The target is the conjugal transfer protein from Anaeromassilibacillus sp. An172.

Target sequence: MVIKITPKQSKRINALIKKLCCNYVDGSCLLLDDGEEHACVQCISRYGIYCNYFKNAVLPADRELFAEIMQPSRQKRCQICKSYFVPRAKNQRYCPNCAAVQKRKKAAERQRRKRAVQSQAGFRVQP

Starting nanobody, numbered sequentially rather than by an antibody scheme: EVQLVESGGGLVQPGGSLRLSCVGSGRTYSADLWGWYRQAPGQEPEFLARISRSGRTRYADSVKGRFTISRDLAKSTVYLQMDYLKPEDTAVYYCNAYIRATGEAAWGQGTQVTVSS

Here is the predicted structure of the unmutated complex.
């Protein structure tokens, strides 16, 4: 059964292959080399997963893409960016990126409030 | 059965060079793809280099420019030239071969490389 992919997933797959697949060289596949160069069949595929090496050895390195393609029932939607992600806990509502941004915003807000309270505590209205 | 034997490992000072060899034997050594990997204690195996039947190569970023894979098909031998060695290159080095007809990989037993003063 051919696992189908979207055009957005295909672009992301091609980027992942270029970055991580140890068999990829300038559009060709070293595993397919029988004395002649042959194209990476996954890179030229528009609509499905056709390379078992990619599926088993490369795709799992991108956890979110793996879940999108192979495990769609385990995904949730981030309440901020609406992107799909695989939760680490049942009640996790934000993807890792948005959770990190919220943590940074909360830390910055706590510092601003601390400074503002210290400034107001020194303020006095003269009689 | 295909057997691979690595050799050429040893102790070398930082900045030094070593050339590893991997000799294939057994029934017709007709591998389609050769590679080198290494593993330091407590770590996952690390890909280093691959070379195909047509001679095309790919290197890991960590060794590009320092390591060179080559082969001599007549001798059923694959080489890894390692230059400018660093202490972090210390590991057991393994060669492997992929045989398209069977879909299986063969691995050697490894050769120790130690980079230390």
């Amino acid at each position: 059964m051919v696992i189908k992919i979207t055009p957005k997933q295909s672009k992301r797959i091609n980027a992942l292959i270029k970055k991580l697949c140890c068999n990829y060289v300038d559009g060709s596949c070293l595993l397919l080399d029988d004395g002649e160069e042959h194209a990476c069949v996954q890179c030229i595929s528009r609509y499905g997963i056709y390379c078992n090496y990619f599926k088993n050895a490369v795709l799992p390195a991108d956890r979110e893409l793996f879940a999108e393609i192979m495990q769609p029932s385990r995904q949730k939607r981030c309440q901020i960016c609406k992107s799909y992600f695989v939760p680490r806990a049942k009640n996790q509502r934000y993807c890792p990126n948005c959770a990190a941004v919220q943590k940074r915003k909360k830390a910055a807000e706590r510092q601003r409030r601390k400074r503002a309270v210290q400034s107001q505590a020194g303020f006095r209205v003269q009689p | 059965e295909v057997q691979l034997v690595e050799s050429g490992g040893g102790l070398v000072q930082p900045g030094g060079s070593l050339r590893l060899s991997c000799v294939g034997s057994g029934r017709t050594y007709s591998a389609d793809l050769w590679g080198w990997y290494r593993q330091a204690p407590g770590q996952e195996p690390e890909f280093l280099a691959r070379i195909s039947r047509s001679g095309r190569t790919r290197y890991a970023d960590s060794v590009k420019g320092r390591f060179t894979i080559s082969r001599d098909l007549a001798k059923s031998t694959v080489y890894l030239q390692m230059d400018y060695l660093k202490p972090e290159d210390t590991a057991v080095y393994y060669c492997n071969a992929y045989i398209r007809a069977t879909g299986e990989a063969a691995w050697g037993q490894g050769t120790q490389v130690t980079v230390s003063s």

All structures and outcomes here are computed predictions, and none has been measured.

## T57D/R58F

Both substitutions fall in the nanobody's CDR2. T57 only grazes target V25, while R58 lies against target C21 and C22 and hydrogen-bonds to the backbone of K19, C21 and Y24.

The variant is predicted to impair binding, and the model cannot place it reliably. Phenylalanine cannot donate arginine's hydrogen bonds, a plausible cause, although the new charge at 57 may also contribute.

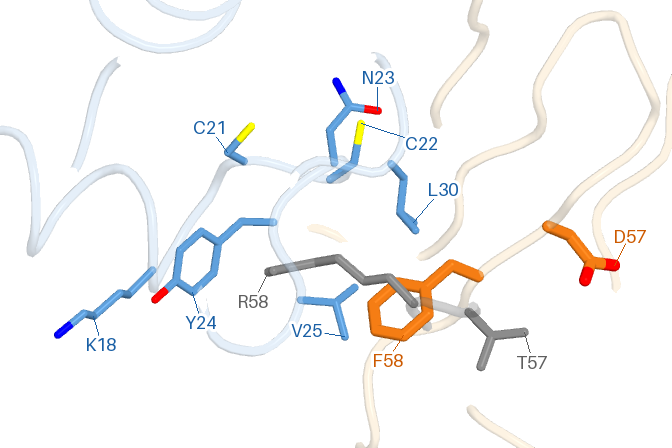
T57D/R58F near target C21, C22, Y24 and V25, with old side chains in gray, new ones in orange and target residues in blue. Dashes in these pictures mark polar contacts in a single prediction; a bond that most other predictions lack is treated as absent in the text.

## L33K/R53E/Y98F

In the starting design, CDR1's L33 rests on target L30 and L31, CDR2's R53 meets target D34 and G35, and CDR3's Y98 touches target L31.

This combination scores below the baseline and has no dependable binding geometry. It may suffer from putting a charge against leucines, or an acid beside an aspartate, but the three effects cannot be separated.

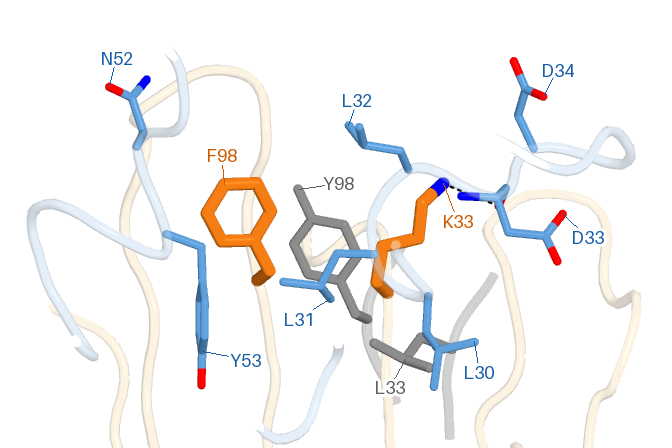
L33K and Y98F with target L30, L31 and Y53.

## S52A/S54G

These CDR2 serines both hydrogen-bond to target D33. S52 also contacts target L30, and S54 contacts target G35.

By the model, the variant is less likely to bind, and its position is uncertain. Removing both hydroxyls may leave the target's aspartate short of partners, though this does not show that each serine is needed.

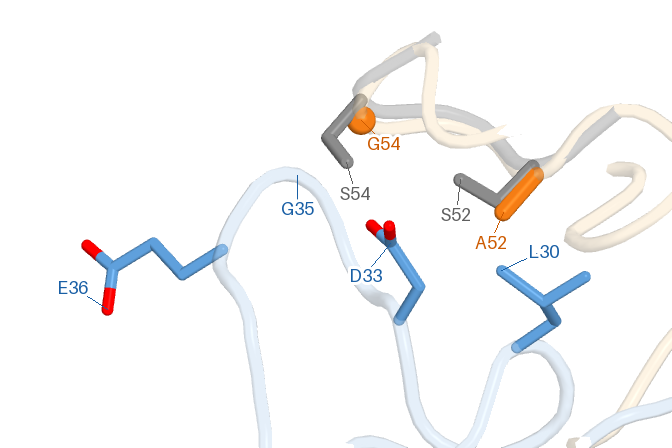
S52A/S54G laid onto the earlier design's pose, beside target L30, D33 and G35.

## S52G

Here S52 alone changes, giving up the side chain that touches target L30 and hydrogen-bonds to target D33.

Predicted affinity is higher, and S52G enters the baseline. Glycine only brushes those two residues, and the nanobody's R100 also loses its hydrogen bond to the backbone of target L32. Lost contacts do not explain a gain, but glycine may give CDR2 room or flexibility to settle.

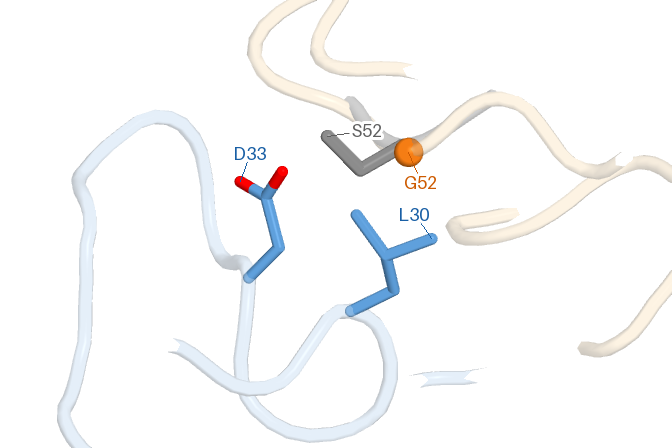
S52G next to target L30 and D33.

## R53L/Y98M/R100Y

R53 now lies along target D33, D34 and G35, with a backbone hydrogen bond to D33. In CDR3, Y98 touches target L31 and R100 touches target L32.

Together, the substitutions are predicted to weaken binding sharply, leaving no trustworthy pose. Removing two positive charges near an acidic loop could be costly, as could losing the ring at 98.

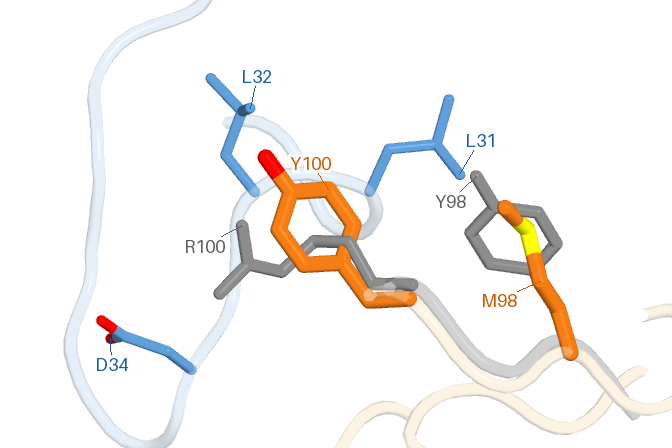
Y98M and R100Y laid onto the earlier design's pose, near target L31, L32 and D34.

## R56Y/Y98V

CDR2's R56 forms a salt bridge with target E37, hydrogen-bonds to target S28 and the backbone of V25, and lies against V25 and E37. Y98 rests on target L31.

The variant scores far below the baseline, and the model finds no clear placement. Tyrosine cannot replace the salt bridge and valine has less reach than the ring it replaces, so both may contribute.

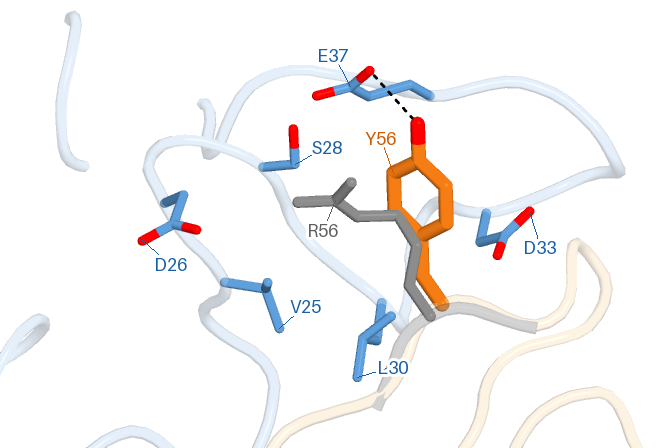
R56Y among target V25, S28 and E37.

## R53K/I99V

R53 runs along target D33 through G35, with its backbone bonded to D33. I99, in CDR3, has no consistent contact with the target.

The pair is predicted to improve binding, and both substitutions carry forward. K53 keeps the same contacts and the positive charge near the aspartates, while V99 still makes no lasting contact. The contacts therefore reveal neither the reason nor which substitution helps.

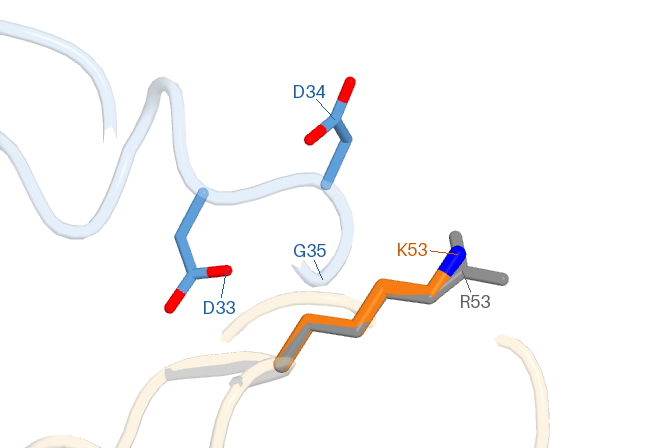
R53K beside target D33, D34 and G35, with the old binder laid onto the new pose.

## R50Y

R50, in CDR2, sits against target C22 and hydrogen-bonds to target N23.

Tyrosine here makes the nanobody much less likely to bind, by the model, and no convincing pose emerges. A rigid, neutral ring probably cannot reproduce the reach and hydrogen bonding of arginine at this polar spot.

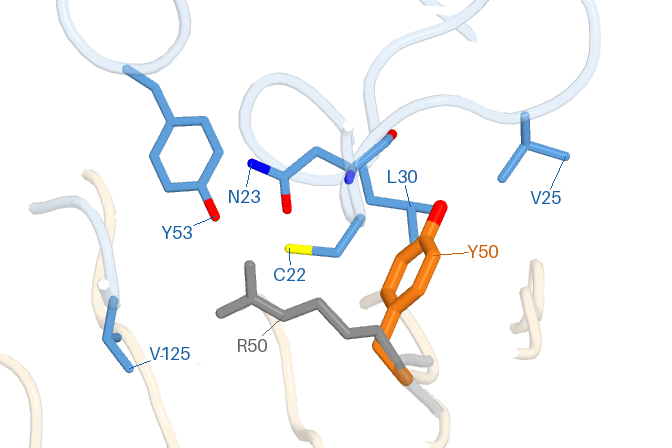
R50Y laid onto the earlier design's pose, near target C22, N23 and L30.

## S54Q

S54 engages target D33 through both backbone and side-chain hydrogen bonds, and touches target G35.

Predicted affinity is much lower, with no reliable placement. Glutamine can also donate hydrogen bonds, but its extra length may fit poorly in the baseline's present arrangement against this loop.

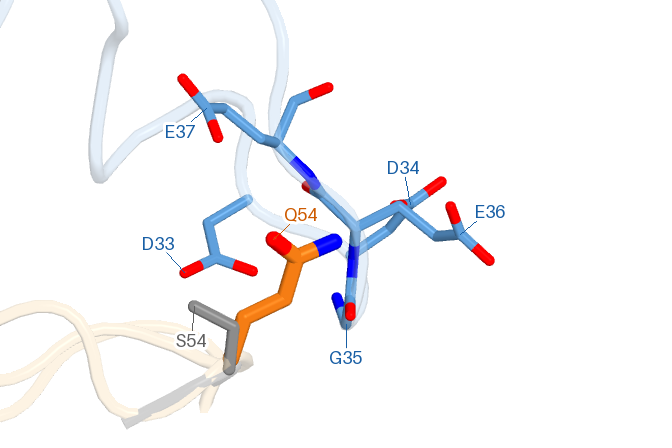
S54Q laid onto the earlier design's pose, alongside target D33, D34 and G35.

## K53R/Y98V

This variant restores arginine at 53, where lysine follows target D33 through G35, and shortens Y98, which touches target L31.

It scores below the baseline. R53 makes the same contacts as lysine, and R100 gains contact with target L32, but V98 no longer reaches the target consistently. That lost packing is a likely cost, although the reversion may matter too. A pose survives with V98 here, hinting that R56Y contributed to the earlier, larger drop.

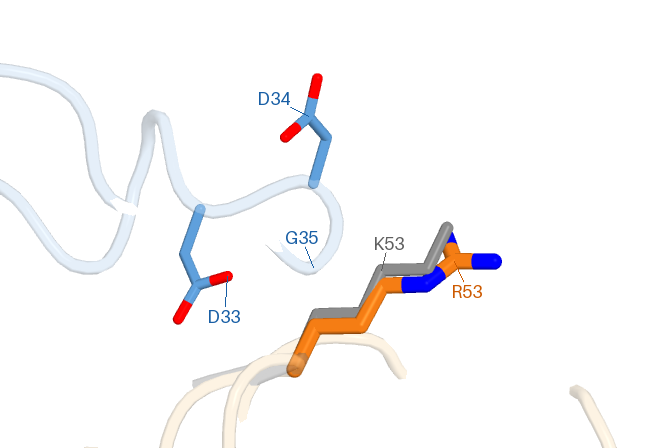
K53R with target D33, D34 and G35.

## L33G

The nanobody's L33 supplies a hydrophobic surface to target L30 and L31, and glycine removes that side chain entirely.

The substitution is predicted to impair binding severely, and the model cannot settle on a pose. The likely problem is a gap against the target's leucines, perhaps with a looser CDR1.

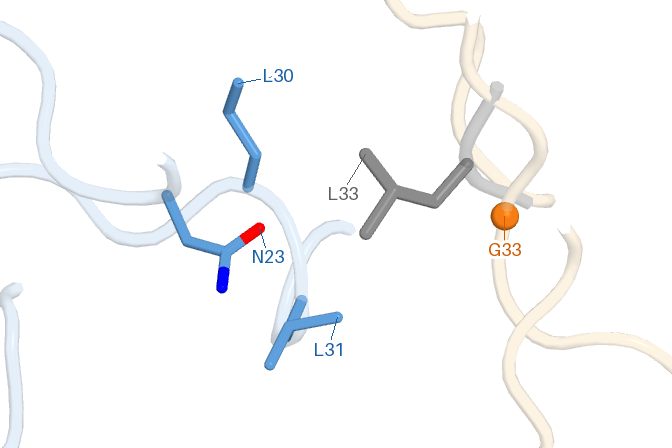
L33G near target N23, L30 and L31.

## L33I/S54Q/R100L

Before these substitutions, L33 touches target L30 and L31, S54 hydrogen-bonds to target D33 and touches G35, and R100 contacts target D34.

The combination is predicted to strengthen binding and becomes the baseline. The nanobody shifts on the target. I33 now meets target L31 and Y53, L100 also rests on L31, and Q54 lies against target D33, keeping the backbone hydrogen bond. K53 loses its packing along target D33 through G35. Meanwhile, framework residues Y37 and P45 reach target L20, with Y37 hydrogen-bonding to its backbone.

The hydrophobic cluster around target L31 and the added framework contacts plausibly explain the gain, though no single substitution can be credited. S54Q was predicted to be very damaging alone, so its effect appears to depend on the accompanying substitutions and the pose.

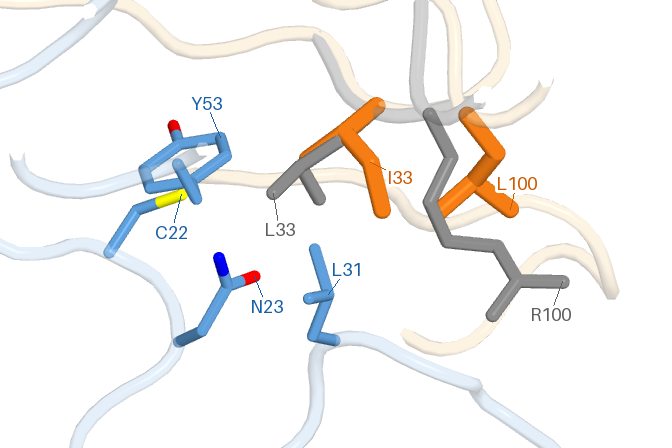
L33I and R100L near target L31 and Y53, with the old binder laid onto the new pose.

## Y29D

Y29 belongs to CDR1 and makes no persistent contact with the target.

Predicted affinity is essentially unchanged, so the baseline keeps tyrosine. D29 also stays clear of the target, which probably explains why so different a side chain is tolerated. Elsewhere, the nanobody's W107 gains contact with target A61 and its R58 loses contact with target L30.

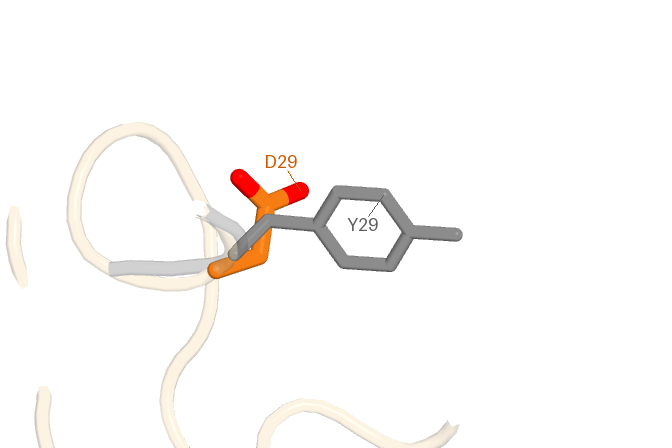
Y29D, with no target residue close enough to be drawn.

## Y98T

In the shifted pose, Y98 lies against target L31, N52 and Y53 and hydrogen-bonds to the backbone of Y53.

The variant scores far below the baseline and cannot be placed with confidence. Threonine keeps a hydroxyl, but is probably too short to deliver it to the same spot or to fill the ring's space.

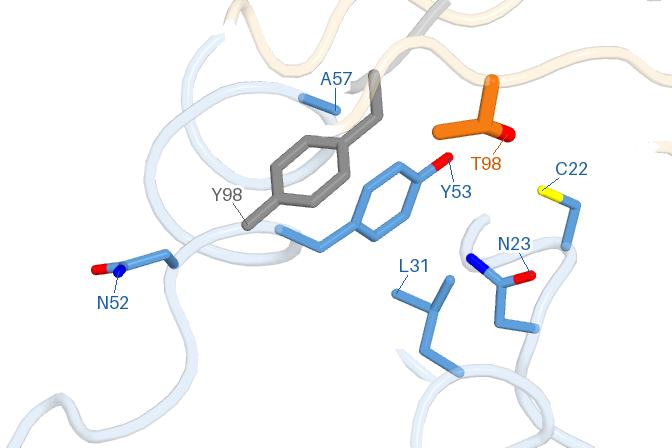
Y98T near target L31, N52 and Y53.

## G52M/Y98F/G103N

The nanobody's G52 skims target D33, and Y98 contacts target L31, N52 and Y53, bonding to the last one's backbone. G103, in CDR3, makes a backbone hydrogen bond to target N56.

Predicted affinity falls steeply, and the baseline stands. F98 retains target N52 and Y53 but loses L31 and the hydrogen bond. M52 only grazes target L31, while N103 keeps its backbone bond and adds contact with target N52.

Elsewhere, the nanobody's F47 gains contact with target L20, and its N96 and W107 with target A57. However, Y37 loses its hydrogen bond to target L20, and R50 loses both its packing and its hydrogen bond with target L30. The missing hydroxyl and the bulk replacing two glycines could each disturb the fit.

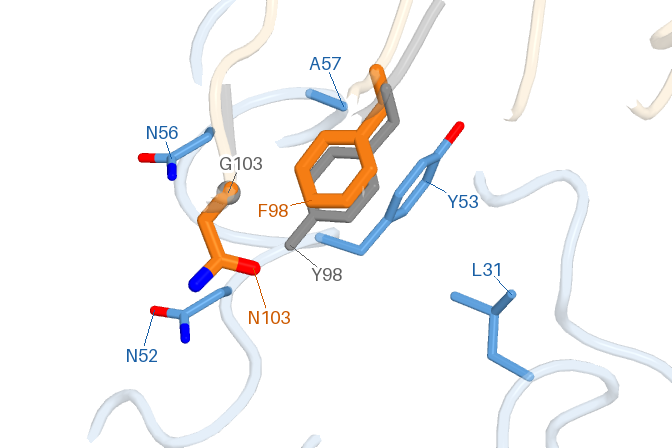
Y98F and G103N with target L31, N52, Y53 and N56.

## What this target wants

The best design comes from the L33I/S54Q/R100L variant and also carries S52G, R53K and I99V. It scores far above the start, with a moderately confident predicted interface.

Final sequence: EVQLVESGGGLVQPGGSLRLSCVGSGRTYSADIWGWYRQAPGQEPEFLARIGKQGRTRYADSVKGRFTISRDLAKSTVYLQMDYLKPEDTAVYYCNAYVLATGEAAWGQGTQVTVSS

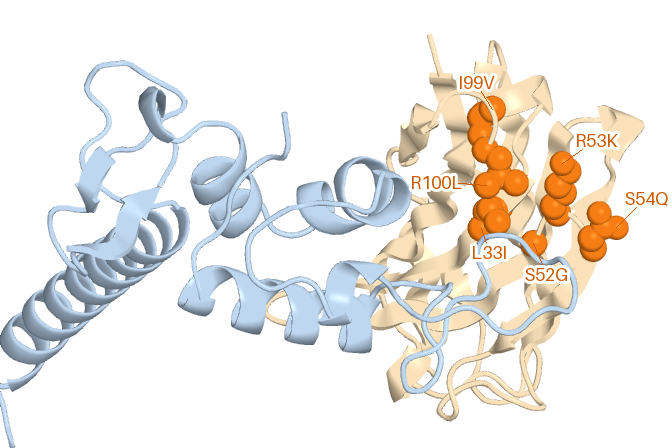
The whole final complex, with the target in pale blue, the binder in pale orange and side chains that differ from the start as orange spheres.

The predictions favor hydrophobic cover for target L31, supplied by the nanobody's I33, Y98 and L100. Tyrosine suits position 98, where it also packs against target N52 and Y53 and bonds to the backbone. Every variant replacing it scores lower, though only Y98T tests it alone.

In CDR2, the predictions favor long, positive hydrogen-bond donors. R50 bonds to target N23 and the L30 backbone and forms a salt bridge with D33. R58 bonds to the backbone of target C22 and Y24, and R56 rests on target L30. Glycine is preferred to serine at 52, while K53 and Q54 hold target D33 through their backbones.

The framework and the end of CDR3 extend the modelled interface. Y37 and P45 cover target L20, F47 meets target C22, and E44 pairs with target K19. G103, A105 and W107 engage target N56 and A57.

The predictions argue against removing the side chain at 33, shortening 98 or putting tyrosine at 50, and less directly against aromatics at 56 and 58. They favor glutamine at 54 only in the company of I33 and L100.